Mutating a minibinder against a DUF3145 protein

The target was a DUF3145 domain-containing protein from Streptosporangiaceae.

Target sequence: MQETRTYLIRPEDGPEWIPIHARDLARVLTPDGWEASLVDGWGDHRIRVRDADVSFSAEDVGWQVSIEGDLPANVADDLVDVVTRQITAHAGLSAVWVLLSK

Starting binder: GKKRKYVYFEAKSLKQYKEIIEEIKNILGGDSKKMKISKEYSKKDIEAKEKEENPKFPQFLEIKDLTEEDKKKIAELLEKNNLEYVFLEFN

Predicted complex (target, then binder):
Amino acid sequence: MQETRTYLIRPEDGPEWIPIHARDLARVLTPDGWEASLVDGWGDHRIRVRDADVSFSAEDVGWQVSIEGDLPANVADDLVDVVTRQITAHAGLSAVWVLLSK
Amino acid sequence: GKKRKYVYFEAKSLKQYKEIIEEIKNILGGDSKKMKISKEYSKKDIEAKEKEENPKFPQFLEIKDLTEEDKKKIAELLEKNNLEYVFLEFN
Repeated sequence: MQETRTYLIRPEDGPEWIPIHARDLARVLTPDGWEASLVDGWGDHRIRVRDADVSFSAEDVGWQVSIEGDLPANVADDLVDVVTRQITAHAGLSAVWVLLSK
Repeated sequence: GKKRKYVYFEAKSLKQYKEIIEEIKNILGGDSKKMKISKEYSKKDIEAKEKEENPKFPQFLEIKDLTEEDKKKIAELLEKNNLEYVFLEFN
């Protein structure tokens, strides 16, 4: 059975669309320092990390992140935290993440 | 200020997703102006998801002036369908 964890990455002061130009998606949404590969599929950006697929979708509330596969919860949270910091640096706004489902 | 209120849910099929959206609209009195979908699914995304074994159809639905009565009805609907969901409230 495939496990799924979902998150929202949003501006700290409230949900809002966070623009990332198509040319920047891979750089900003791929966690620096992690072994990851680009994979085809749904979402605006999709990567594989170990045996899990991570999909990113732009929403009017922020970036919705879906992690499908066997990653320990702390590893999944760390991955999202790294991407959240990269979004913060790219957009020049303080972003946070929230777990939506597990 | 007036807080923005959302329900986040994860449907298990495109058919179920559409049914849940329609049922929530009905709970809200059939007034589609009380609800706003965060992102419409593209044909590309639907086709990719349908190739997966256990696809998920997550959605953020903003609901204007969400009452506690309607919140309870929406929660009951989502629980009846055994769907993951959470209510979100922002300033």

All structures and binding effects described here came from computation, not from measurement.

The first mutant, Y8→V in the binder's first strand, was predicted to impair binding severely compared with the starting design, which served as the reference until a mutant bettered it. The tyrosine had rested against target L100, and with valine the binder could not be placed reliably. Valine was probably too short to cover that leucine.

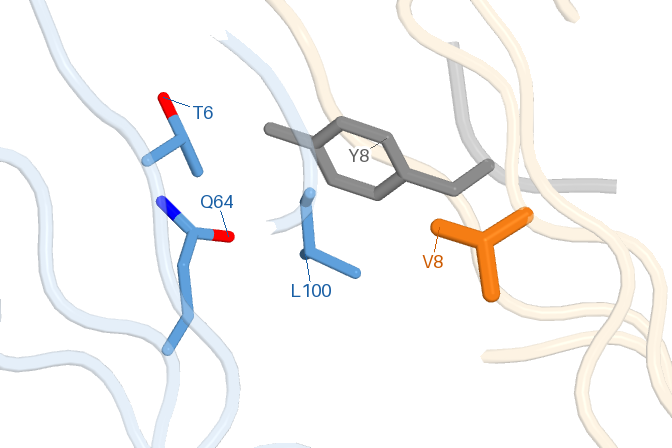
Y8→V near target T6, Q64 and L100, with the old side chain in gray, the new one in orange and target residues in blue. Dashes in these pictures mark polar contacts in a single prediction; the text counts only contacts that most of the models share.

F60→E, in the third strand, left predicted binding about the same. The phenylalanine had lain against target L8, E59, V61, Q64 and L100, whereas glutamate touched only V61. The binder shifted, losing some other contacts but forming hydrogen bonds from its E10 and K56 to target Q64 and S66, which may have compensated for the missing ring. The mutation was not kept.

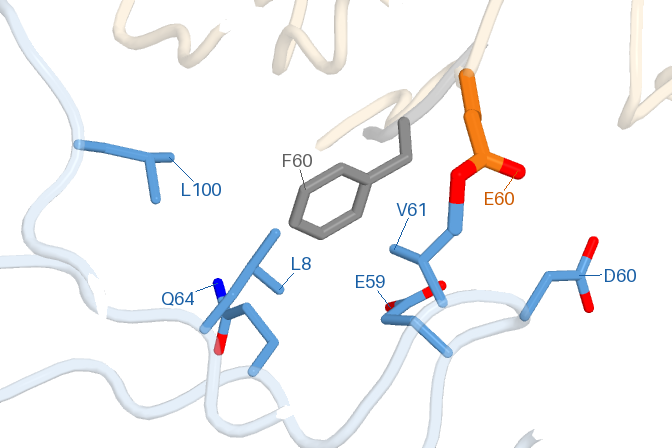
F60→E among target L8, E59, D60, V61, Q64 and L100.

Together, R4→S in the first strand and F90→D in the fourth were predicted to impair binding. The arginine had hydrogen-bonded to the backbone of target P15, and the phenylalanine had leaned on target R10 and P15. No dependable model of the complex emerged, and neither mutation could be blamed separately.

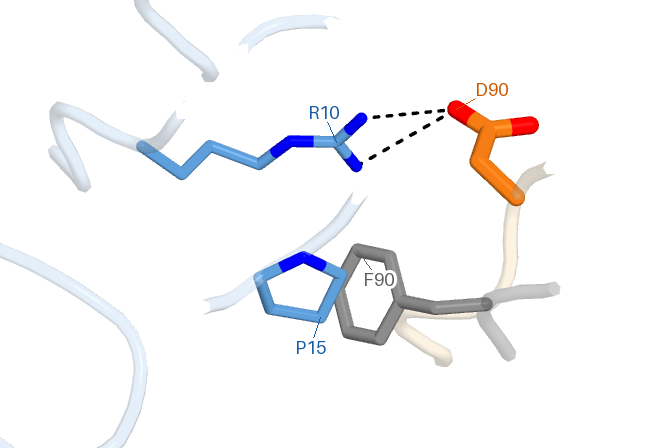
F90→D beside target R10 and P15.

Reversing a charge in a binder loop with K39→E greatly impaired predicted binding. The lysine had formed a salt bridge with target D44, bonded to the backbone of A58 and touched E59. The mutant's placement was uncertain, but a glutamate would plausibly be repelled by those acidic neighbors.

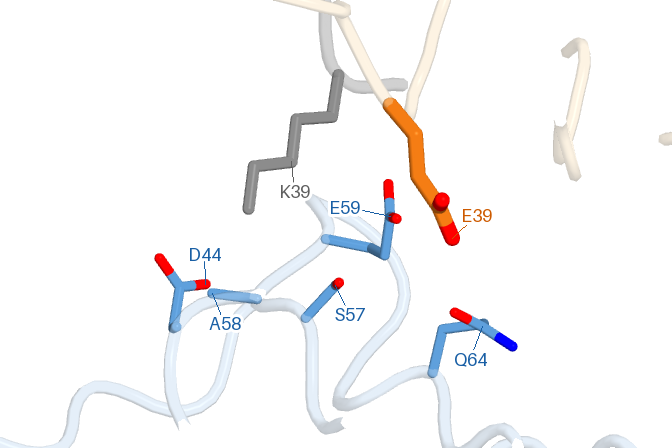
K39→E overlaid on the reference pose, with target D44, S57, A58 and E59.

Y6→N, in the first strand, was predicted to impair binding. Tyrosine had sat against target V61, while asparagine only grazed it. A small polar side chain was likely a poor cover for the hydrophobic valine.

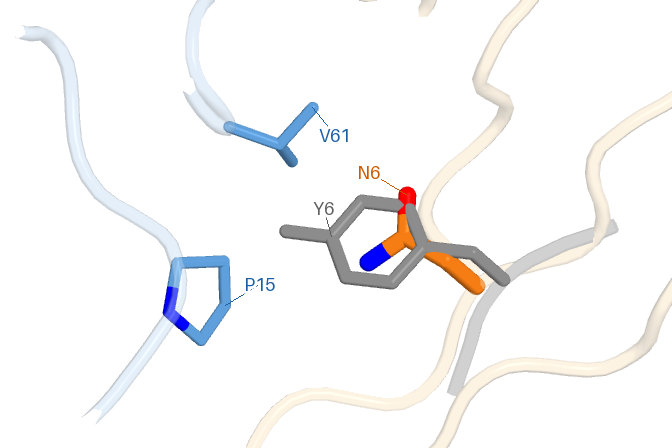
Y6→N with target P15 and V61.

In the second helix, K49→L improved predicted binding, and this mutant became the reference. Both side chains lay against target W42, but leucine may have suited the tryptophan ring better by offering a nonpolar surface with no charge attached. Elsewhere, binder P58 gained contact with target W42 and Q64, while some polar contacts disappeared, including the salt bridge from binder K36 to target D60.

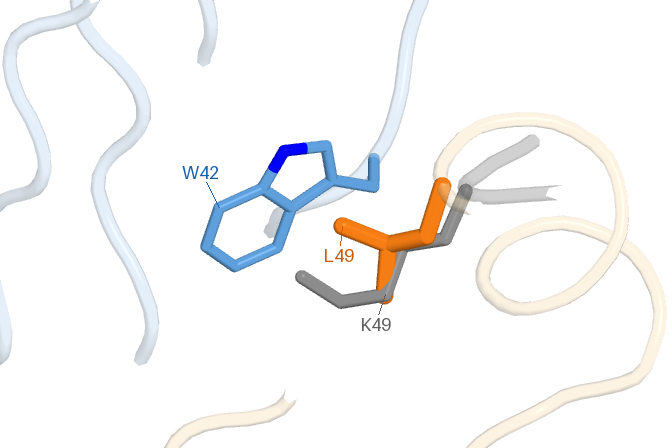
K49→L next to target W42.

On this background, the third-strand mutation F60→V was predicted to impair binding sharply. Of the broad target patch under the ring, valine reached only V61. Glutamate had given up the same contacts at no clear cost, so lost packing was not the whole story. That earlier mutant had a different background and had shifted into a pose with new hydrogen bonds, which might account for the difference.

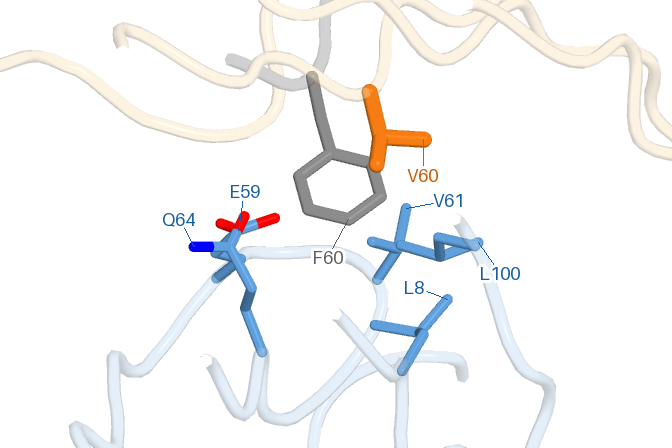
F60→V among target L8, E59, V61, Q64 and L100.

The loop mutation K39→I brought a large predicted impairment. In the reference, the lysine hydrogen-bonded to target S57 and touched E59, and without it no trustworthy pose was found. Since both acidic and hydrophobic replacements fared badly, this polar, acidic patch seemed to favor a long, positively charged hydrogen-bond donor.

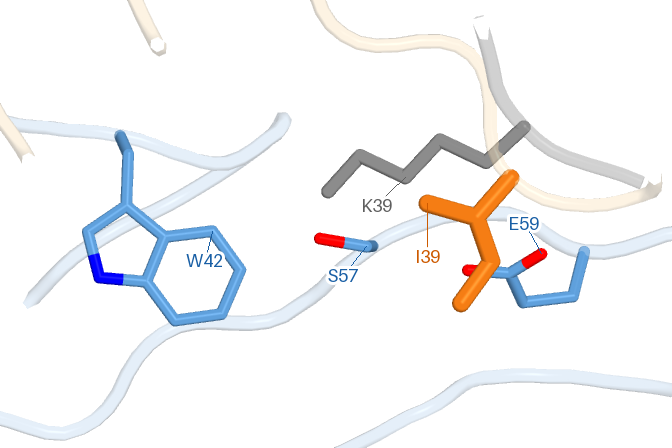
K39→I overlaid on the reference pose, with target W42, S57 and E59.

E52→K, in the loop after the second helix, was predicted to improve binding and joined L49 in the reference. Glutamate had paired with target R46 while sitting near the like-charged E68. Lysine reversed the arrangement, pairing with E68 and sitting near R46. That trade alone did not explain the gain, though new contacts from binder R4 and Y6 to target D60 may have contributed.

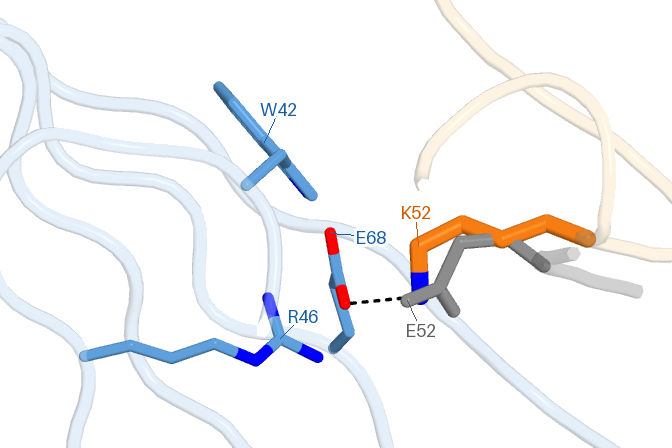
E52→K with target W42, R46 and E68.

With L49→G in the second helix, predicted binding was badly impaired. Glycine made almost no contact with target W42, which leucine had covered, and binder R4 and Y6 lost their links to target D60. The tryptophan apparently needed a substantial side chain opposite it, and glycine may also have loosened the helix.

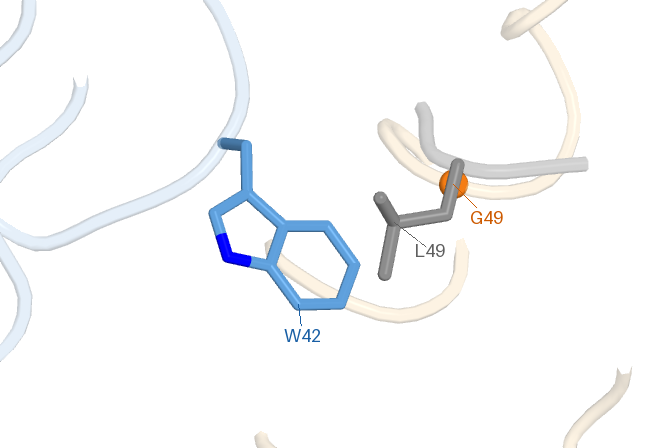
L49→G next to target W42.

Adding a hydroxyl in the fourth strand, through F90→Y, was predicted to impair binding. In the reference, the phenylalanine touched target L8, R10 and V61. Tyrosine exchanged L8 for P15, and binder R4 and Y6 lost their polar bonds to target D60. The hydroxyl may have kept the ring from settling against the nonpolar leucine.

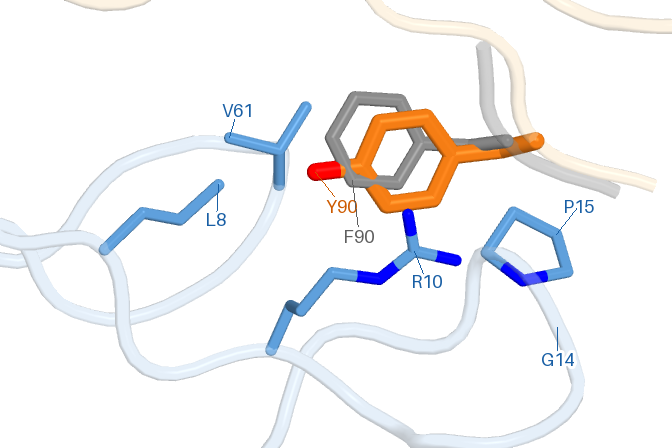
F90→Y among target L8, R10, G14, P15 and V61.

S38→I, in a binder loop, was predicted to impair binding heavily. Serine had hydrogen-bonded to target E59 and D60, including the D60 backbone, and the mutant could not be positioned with any certainty. Isoleucine has no hydroxyl to make such bonds, and its bulk probably fitted poorly there.

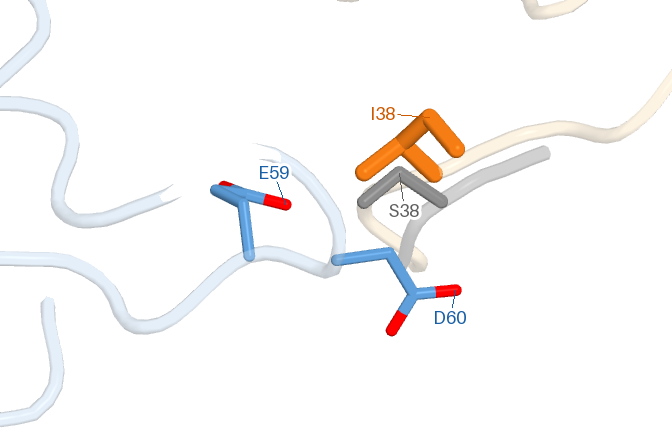
S38→I beside target E59 and D60.

Trimming a first-strand side chain with E10→A strongly impaired predicted binding. Glutamate had hydrogen-bonded to target T6 and S101, while alanine made no lasting contact. Binder Y8 also lost its hydrogen bond to target T6. The carboxylate appeared to anchor this area by accepting bonds from the target's hydroxyl groups.

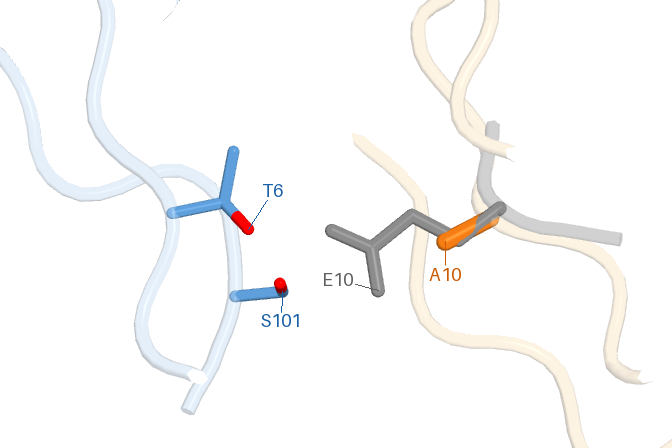
E10→A with target T6 and S101.

For the loop mutation S38→T, the prediction was a severe impairment of binding. Threonine kept the hydrogen bond to target E59 but merely pressed against D60, where serine had bonded. Binder Y6 also left target D60, and binder K39 lost its salt bridge to target D44. Taken with the isoleucine result, this suggested that a branched side chain did not fit, even one carrying a hydroxyl.

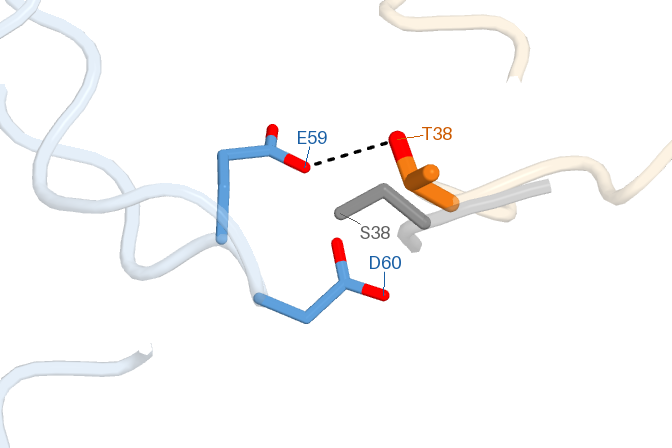
S38→T beside target E59 and D60.

Combining Y6→L in the first strand with F60→T in the third was predicted to impair binding greatly. Leucine stayed on target V61 but lacked the tyrosine's contacts with D60, and threonine kept only V61 from the phenylalanine's patch. Binder Y8 and E10 also lost hydrogen bonds to target T6. Removing both rings probably thinned the interface, though each mutation's share was unknown.

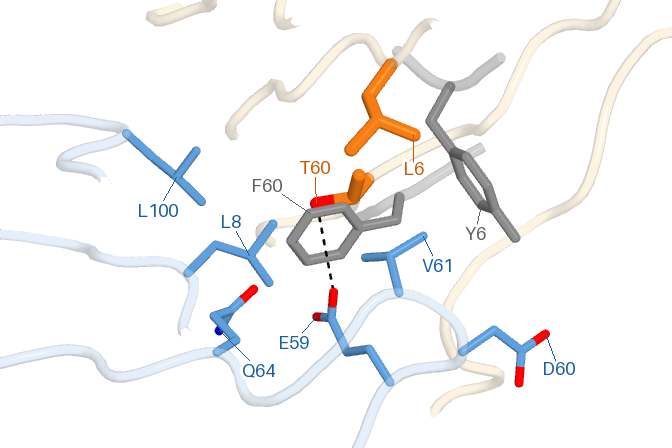
Y6→L and F60→T among target L8, E59, D60, V61, Q64 and L100.

Pairing E53→P in a loop with P58→F in the third strand was predicted to improve binding greatly, and both were carried into the reference. Position 53 made no steady contact with the target before or after. At position 58, proline had only brushed target W42 and Q64, whereas phenylalanine packed against both and against E59. Binder Y8 gained a hydrogen bond to target Q64, and binder K39 gained one to the backbone of target A58, although R4 and Y6 let go of target D60. The ring may have filled a gap and the new proline may have stiffened the loop, but neither mutation was tested alone.

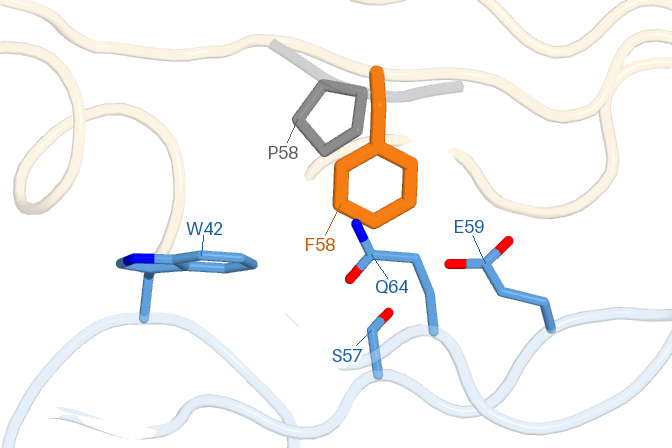
P58→F with target W42, S57, E59 and Q64.

E84→L, in the loop before the fourth strand, impaired predicted binding by a wide margin. Glutamate had rested against target S101, and the leucine mutant had no reliable placement. A hydrophobic residue may have been unsuited to this polar spot, but so modest a contact did not explain the size of the effect.

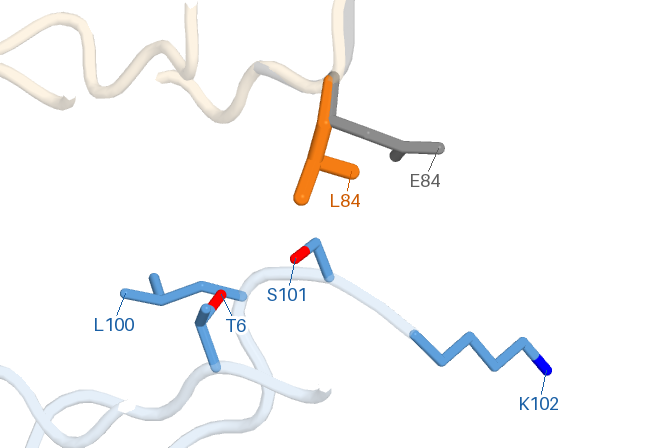
E84→L overlaid on the reference pose, with target T6, L100, S101 and K102.

The best design overall carried K49→L, E52→K, E53→P and P58→F. It was predicted to bind far better than the starting binder, and its interface was modelled with confidence.

Final binder: GKKRKYVYFEAKSLKQYKEIIEEIKNILGGDSKKMKISKEYSKKDIEALEKKPNPKFFQFLEIKDLTEEDKKKIAELLEKNNLEYVFLEFN

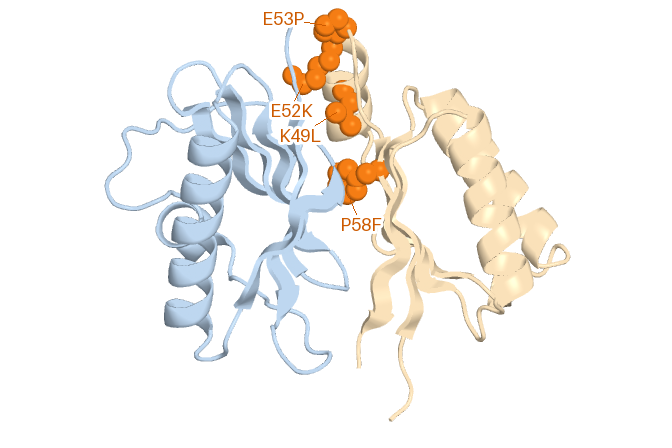
The whole final complex, with the target in pale blue, the binder in pale orange and side chains that differ from the start as orange spheres.

Overall, the predictions favored aromatic residues on the binder's strands, with Y6, Y8, F60 and F90 covering the target surface around L8, V61 and L100. They also favored nonpolar packing on target W42, supplied by binder L49 and by F58, which was tested only alongside P53. The preferred polar residues were a small serine at 38 for target E59 and D60, lysine at 39 for target D44 and S57, lysine at 52 for target E68, and glutamates at 10 and 84 near target S101, with E10 also reaching target T6.

The predictions argued against branched side chains at binder position 38, acidic or hydrophobic ones at 39, glycine at 49, alanine at 10, leucine at 84 and tyrosine at 90. They also disfavored shrinking the aromatic residues, a change tolerated only in F60→E, where the binder shifted and found other contacts.